User: How does a binder settle on a surface where arginines and acidic side chains lie side by side, with only scattered hydrophobic groups between them? That is the problem posed by a largely helical site on the LysR substrate binding domain protein from Limosilactobacillus. The binder is a nanobody, numbered sequentially along its chain.

Target: MDTRVLKYFLTVANTNNITKAAKQLHITQPTLSRQIMELERELDVALFDRTQRQLQLTKAGVLFQQRATTLLQLVDQTKDDLHQQEKELVGSVNLGCVASLASPFHDEDGQRLSKGVSGCPL

Starting nanobody: QVQLQESGGGLVQAGGSLRLSCKASGITVSRNVMTWYRQAPGKERELVALIYTDGSTRTVDSVKGRFTISRDNVQNTVYLEMNNLKPEDTAVYYCNAYNSRTDPEYWGQGTQVTVSS

Predicted structure:
């Protein structure tokens, strides 16, 4: 089970139409259908009810829709957090040394500055 | 020791029928998701039909209405009934057992199905 198949599942769930979902995903309907069946095999549950005229989620499918959405959001948040951490590390090395050594926030006077700045001791 | 033994493959004319069998030992077919896969020369192995532990079944659209998966819990055997066979059904057919809770996966050796025009 990977993020690609979670996105495939959510696209089918949101469109209620596997042919339309395949078109949106730029893959063939047989390919998408097999990917969903592999997911259902891995989970040992049907996620879609195909006994009715329209494609609908099963009870397990509704739960999985909620959980797949949360899993993908966590993946995206994790990527963002890691990117932000890299930005802070690079910025800290470049700016911290320059700012803390070179300019006390011109705040001898009317400006307070956090002069203290503290900052770069370090 | 777990073994899956496929049988029932062979050469058949288009429009004909075959019944594949997968006899399991070392596992219980009703406690695993049992699946038939096939692999044509030069292609990736693909799912054809499955039966869940609760006994419900699914088949891919390309074989729907022609292929039926079933199981016999007393004989510990899974079947694939293949009707109205077409040349594009030519492949090695594999039995697969999967337990979603323990995560072991088992494969048979495969059985050749050849459909001639």
């Amino acid at each position: 089970m990977d993020t690609r198949v979670l996105k495939y599942f959510l696209t089918v769930a949101n469109t209620n139409n596997i042919t339309k979902a395949a078109k949106q995903l730029h893959i063939t309907q047989p390919t998408l259908s097999r990917q969903i069946m592999e997911l259902e095999r891995e989970l040992d549950v049907a996620l879609f009810d195909r006994t009715q005229r329209q494609l609908q989620l099963t009870k397990a499918g509704v739960l999985f829709q909620q959980r797949a959405t949360t899993l993908l959001q966590l993946v995206d948040q994790t990527k963002d957090d890691l990117h932000q951490q890299e930005k802070e590390l690079v910025g800290s090395v470049n700016l911290g040394c320059v700012a803390s050594l070179a300019s006390p926030f011109h705040d001898e006077d009317g400006q307070r500055l956090s002069k203290g700045v503290s900052g770069c001791p370090l | 020791q777990v073994q899956l033994q496929e049988s029932g493959g062979g050469l058949v004319q288009a429009g004909g029928s075959l019944r594949l069998s997968c006899k399991a030992s070392g596992i219980t077919v009703s406690r695993n998701v049992m699946t038939w896969y096939r692999q044509a020369p030069g292609k990736e192995r693909e799912l054809v039909a499955l039966i869940y532990t609760d006994g419900s079944t699914r088949t891919v659209d390309s074989v729907k209405g022609r292929f039926t998966i079933s199981r016999d819990n007393v004989q510990n055997t899974v079947y694939l009934e293949m009707n109205n066979l077409k040349p594009e059904d030519t492949a090695v057919y594999y039995c697969n057992a999967y337990n979603s809770r323990t995560d072991p996966e088992y494969w048979g050796q495969g059985t050749q199905v050849t459909v001639s025009s």

Advisor: It has to complement a patchwork of charge and shape. The target presents R34, M37, E38, E40, R41 and E42 on a helix, followed by D44, V45, A46 and R50 in a loop, and the nanobody meets them with its CDRs and framework. All structures and binding effects here are computed estimates, untested by experiment. Each design is compared with the reference, the best so far, which is initially the starting nanobody.

User: What does T35→W do in the binder's CDR1?

Advisor: The modelled interface deteriorates sharply. Binder T35 rests against target R41, whereas the tryptophan design has no reliable placement on the target. An indole is much larger than a threonine side chain and probably cannot fit beside the arginine.

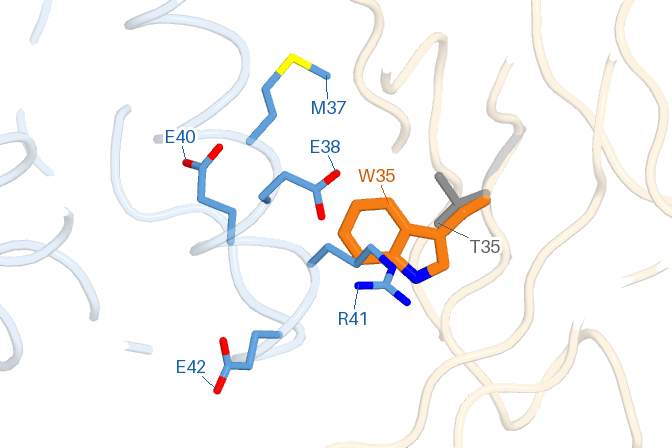
T35→W laid onto the reference pose near target M37, E38, E40, R41 and E42, with the old side chain gray, the new one orange and target residues blue. Each close-up shows one of several predicted models, with close polar atoms joined by dashes; the description keeps to bonds found in a majority of the models.

User: And E105→D in CDR3?

Advisor: The prediction is essentially unchanged, so the reference stays. Binder E105 forms a salt bridge with target R41, and aspartate keeps it despite being a methylene shorter. This pairing seems to tolerate some variation in reach.

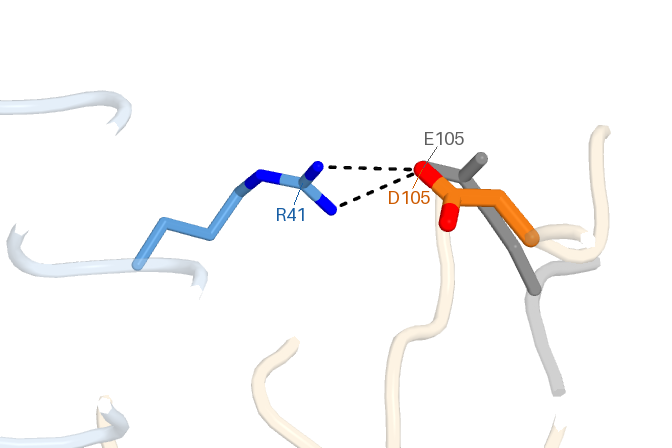
E105→D with target R41.

User: What about T35→Q?

Advisor: That brings a large predicted loss. Threonine's contact with target R41 gives way to an uncertain binding arrangement. Glutamine can accept hydrogen bonds from arginine, but its longer, flexible side chain may be a poor match for the space threonine fills.

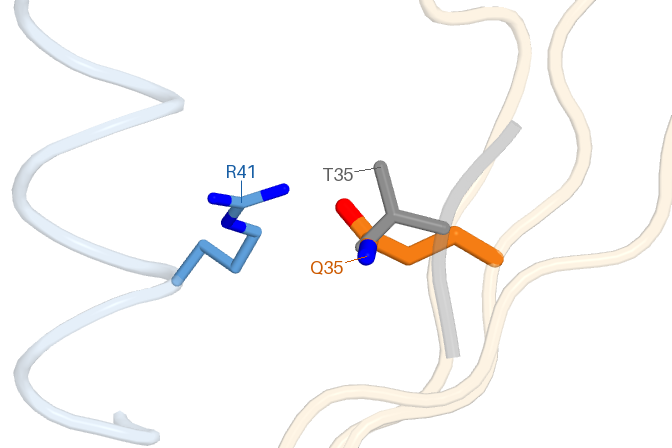
T35→Q with target R41.

User: How does Y52→D fare in CDR2?

Advisor: The predicted loss is severe. Binder Y52 lies across target E40, D44, V45 and A46, where the helix runs into the loop, and with aspartate the complex cannot be modelled with confidence. The edit removes a broad ring and introduces negative charge near acidic residues, and either could be responsible.

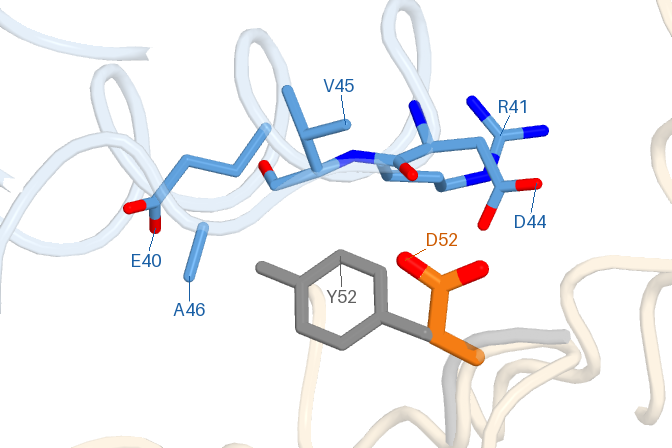
Y52→D laid onto the reference pose, with target E40, R41, D44, V45 and A46.

User: What happens next door with T53→I?

Advisor: The modelled interface deteriorates greatly. Binder T53 sits against target D44 and hydrogen-bonds to it, partly through the backbone. The isoleucine design finds no dependable pose. It retains threonine's branching but has no hydroxyl, which probably leaves the carboxylate facing hydrocarbon in place of a polar partner.

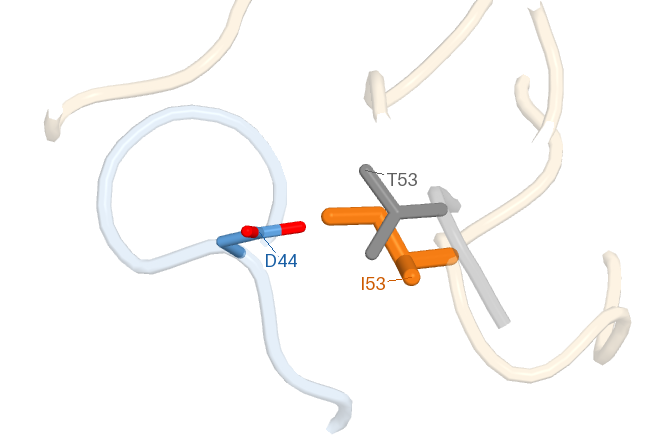
T53→I with target D44.

User: And T35→V?

Advisor: A large loss is predicted. Where threonine touches target R41, valine leaves the nanobody without a well-defined position. The side chains are nearly the same shape, so size alone cannot explain this. The hydroxyl may contribute useful polarity or support the binder's local structure, though the contacts do not show how.

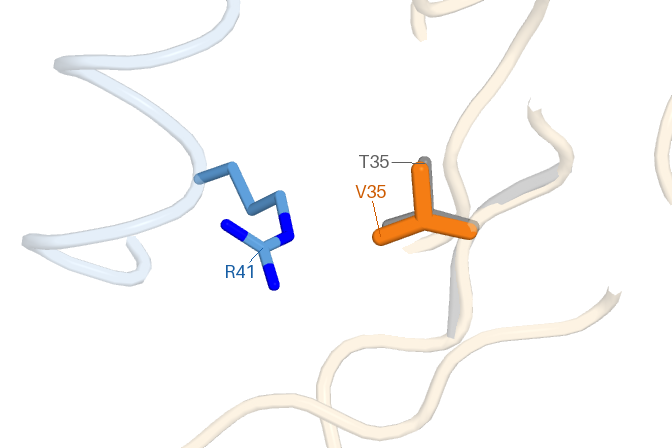
T35→V laid onto the reference pose, with target R41.

User: What does Y98→E do in CDR3?

Advisor: It causes a steep deterioration of the modelled interface. Binder Y98 leans on target R41 and E42, and the glutamate design yields no trustworthy arrangement. An acid could in principle pair with the arginine, but here it would also lie near E42, so repulsion is a possible cause, as is losing the ring.

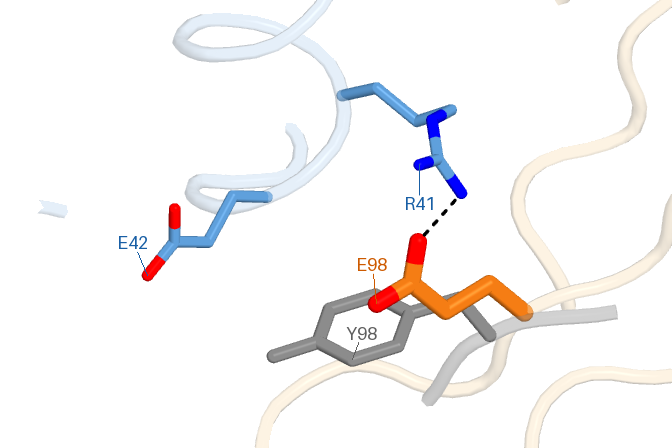
Y98→E with target R41 and E42.

User: How about R58→W in CDR2?

Advisor: The result is a clear predicted loss. Binder R58 has mixed surroundings: it forms a salt bridge with target E40 but also presses against the like-charged R50. Tryptophan contacts target M37 and R50 and gives up the bridge. Removing the repulsion is not enough, perhaps because a rigid, bulky ring fits awkwardly here.

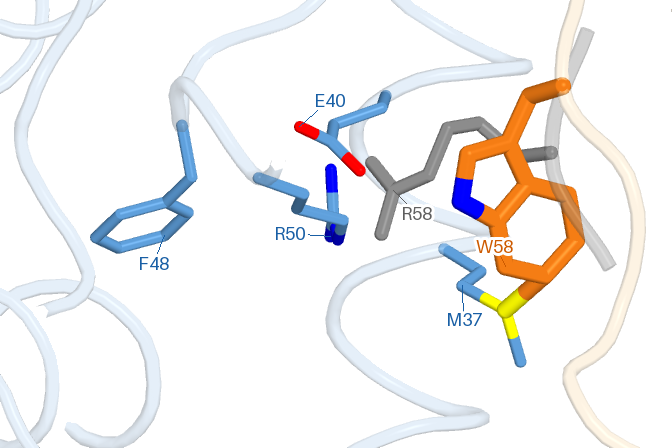
R58→W with target M37, E40, F48 and R50.

User: What comes of Y52→G?

Advisor: The modelled interface deteriorates drastically. Glycine has no side chain to cover target E40, D44, V45 and A46, and no convincing pose emerges. Since this edit adds no charge, the simplest reading of both Y52 designs is that the ring's broad packing matters, although glycine may also loosen CDR2.

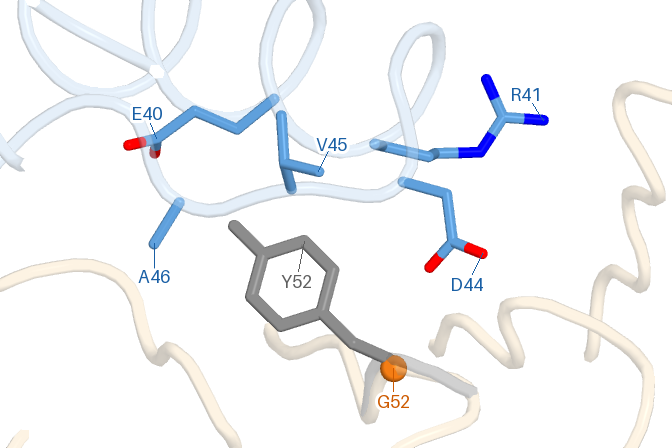
Y52→G laid onto the reference pose, with target E40, R41, D44, V45 and A46.

User: And Y98→G?

Advisor: There is no appreciable predicted gain or loss, and the reference is retained. The tyrosine's packing against target R41 and E42 disappears, while G98 makes a backbone hydrogen bond to R41 that may compensate. The ring therefore looks dispensable, which suggests that the trouble with Y98→E lies in the glutamate it introduces.

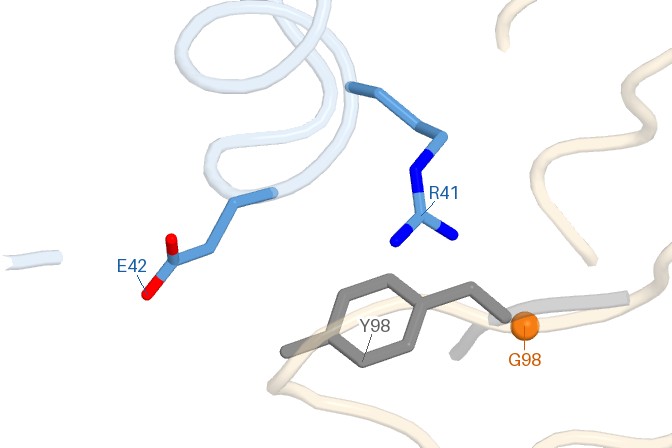
Y98→G with target R41 and E42.

User: What is the effect of T53→A?

Advisor: A heavy predicted loss follows. Threonine's hydrogen bonding and packing with target D44 are replaced by an unresolved binding mode. Alanine is smaller than threonine and isoleucine is larger, yet both lack the hydroxyl, pointing to that group as the likely requirement. Having a backbone available for hydrogen bonding apparently does not suffice.

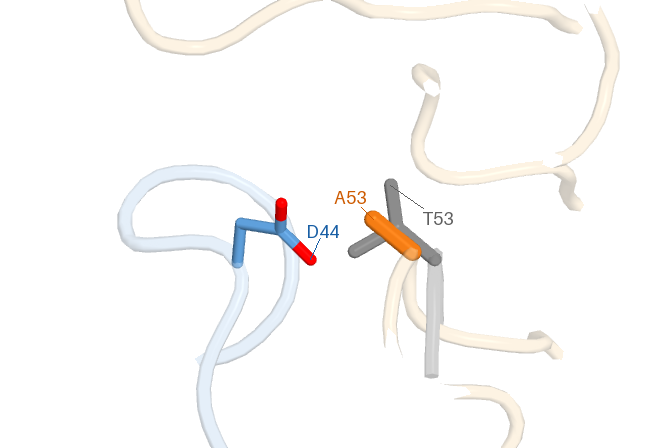
T53→A with target D44.

User: What about P104→V in CDR3?

Advisor: The modelled interface improves, and this design becomes the reference. Neither proline nor valine makes persistent contact with the target, though elsewhere binder R58 now packs against target M37. Replacing proline frees the backbone and might let CDR3 settle differently, but the contacts do not establish the cause.

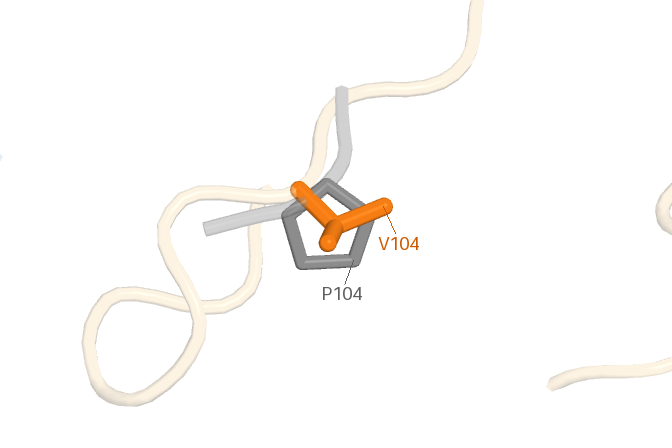
P104→V, with no target residue near enough to be drawn.

User: With V104 in place, how does Y98→E fare?

Advisor: The predicted loss is again large. Exchanging the tyrosine that lies against target R41 and E42 for glutamate leaves the placement uncertain. The nearby CDR3 edit does not make the acid acceptable, consistent with a local problem such as repulsion from E42.

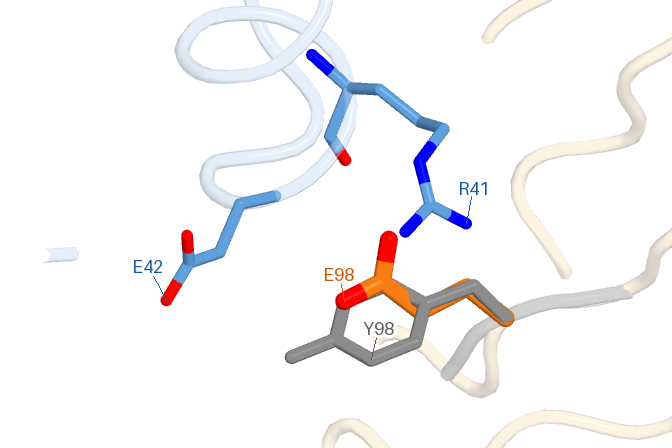
Y98→E laid onto the pose of the V104 reference, with target R41 and E42.

User: And T35→W on this reference?

Advisor: Here too the modelled interface deteriorates severely. Threonine's fit against target R41 is lost, with no credible pose to replace it. The change in CDR3 apparently creates no room for an indole at this position.

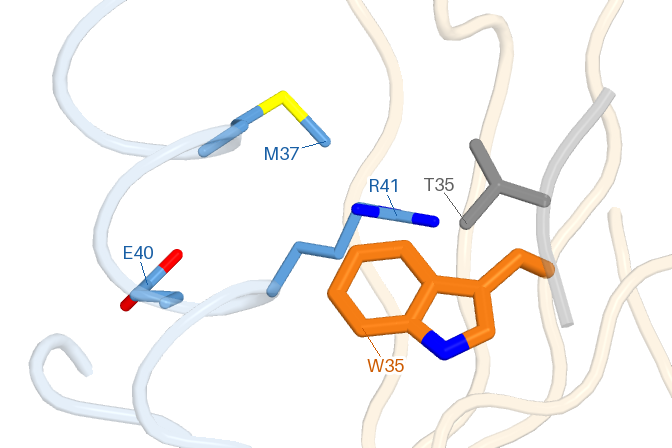
T35→W in the V104 background, with target M37, E40 and R41.

User: What does V33→F do in CDR1?

Advisor: It produces a major predicted loss. Binder V33 nestles against target R41 and D44, while the phenylalanine design cannot be positioned reliably. Aromatic rings often stack well on arginine, but this one probably needs more space than the compact valine occupies.

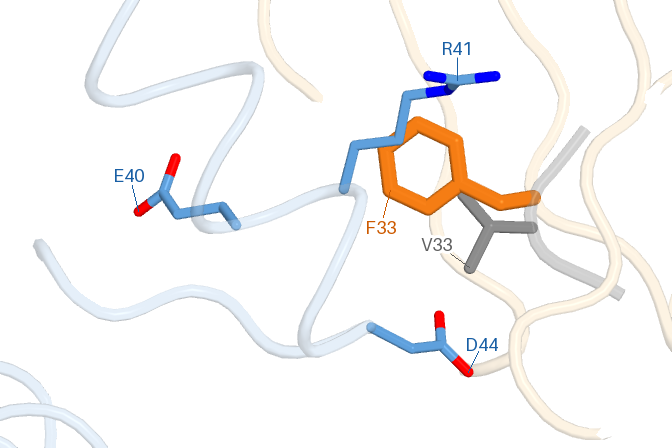
V33→F with target E40, R41 and D44.

User: How does T35→D turn out?

Advisor: The modelled interface deteriorates, though less than with the other T35 edits. Aspartate keeps the contact with target R41 and adds a salt bridge to it. However, binder V33 stops packing against R41, and binder Y37 loses its packing with target E38 and R41. The new charge pair seems to cost more in surrounding fit than it returns. Taken together, the T35 designs suggest a preference for a small, polar, uncharged side chain.

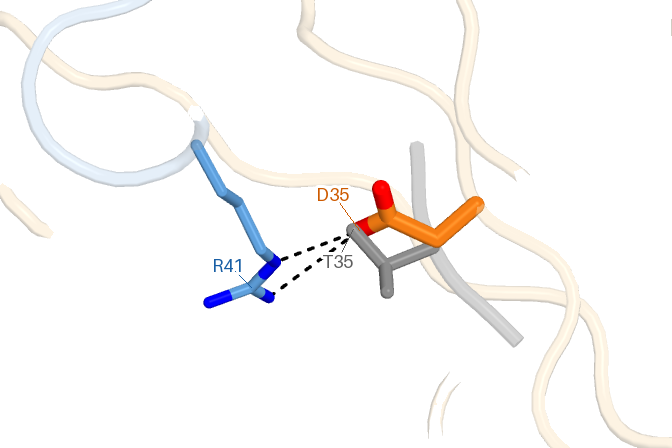
T35→D with target R41.

User: And L50→D in CDR2?

Advisor: The prediction is a large loss. Binder L50 packs against target R41, but aspartate only grazes it, and the nanobody shifts on the target. Arginine offers a hydrocarbon stem and a flat face as well as a charge. Leucine probably suits those surfaces better than a short acid that is costly to strip of water.

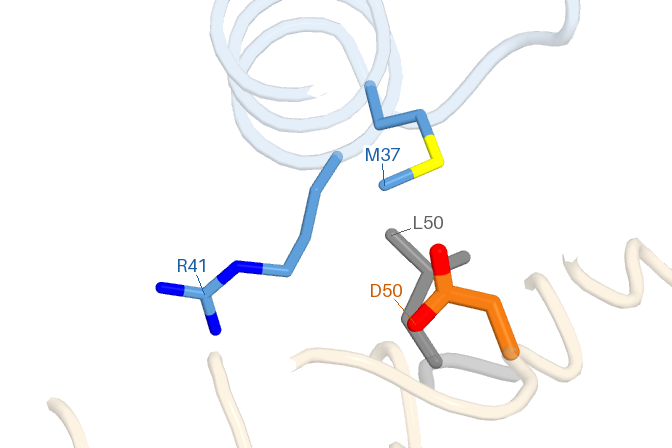
L50→D with target M37 and R41.

User: What happens with D103→S in CDR3?

Advisor: There is a predicted gain, so S103 joins V104 in the reference. Neither aspartate nor serine keeps a consistent contact with the target, leaving the result unexplained by contacts. Removing a negative charge could alter the loop's conformation or its longer-range electrostatics, but that is conjecture.

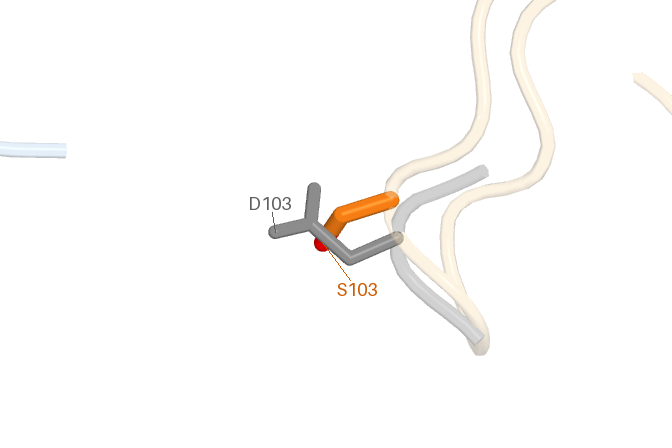
D103→S, with no target residue near enough to be drawn.

User: And R58→A?

Advisor: The modelled interface improves, and the edit is carried into the reference. By this stage binder R58 packs against target M37 and R50, still close to R50's positive charge, and its earlier salt bridge with E40 is no longer evident. Alanine merely brushes M37. It plausibly relieves the repulsion without the bulk of tryptophan, although those edits are made on different references.

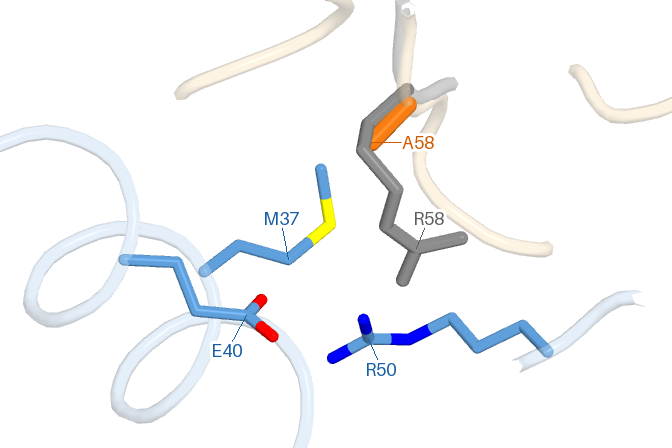
R58→A with target M37, E40 and R50.

User: Which design comes out best overall?

Advisor: The one carrying R58→A/D103→S/P104→V, with a large predicted gain over the start and a confidently modelled interface. It preserves the starting contacts apart from those of R58.

Final nanobody: QVQLQESGGGLVQAGGSLRLSCKASGITVSRNVMTWYRQAPGKERELVALIYTDGSTATVDSVKGRFTISRDNVQNTVYLEMNNLKPEDTAVYYCNAYNSRTSVEYWGQGTQVTVSS

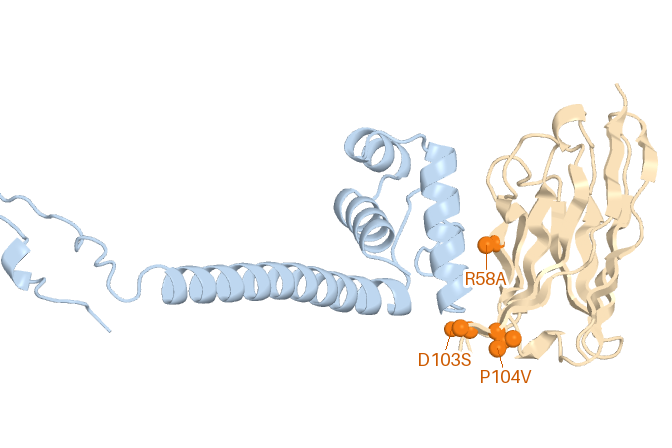
The whole final complex, with the target pale blue, the binder pale orange and the side chains changed by R58→A/D103→S/P104→V as orange spheres.

User: So what does this target want from a binder?

Advisor: The predictions favor a close, chemically varied fit around target R41. Binder V33, T35, L50 and Y98 pack against it, Y37 and N96 hydrogen-bond to it, and E105 supplies a salt bridge. That means a compact hydrophobic side chain at binder position 33, threonine at 35, leucine at 50 and either acid at 105, while 98 accepts tyrosine or glycine.

At the target's loop, the models favor a broad ring at binder position 52 and a hydroxyl at 53 facing target D44. The framework extends the interface: binder Y37 meets target E38, L47 and V60 cover M37, E46 pairs with R34, and D61 hydrogen-bonds to Q29, though no edit probes these positions. Near target R50, a small neutral residue is preferred at binder position 58. Serine at 103 and valine at 104 help the prediction, apparently indirectly.

The changes to avoid, by these predictions, are large rings at binder positions 33, 35 and 58, and loss of the ring at 52 or the hydroxyls at 35 and 53. Extra acids at 35, 50 and 98 are also disfavored, even though each of those positions touches the positively charged R41.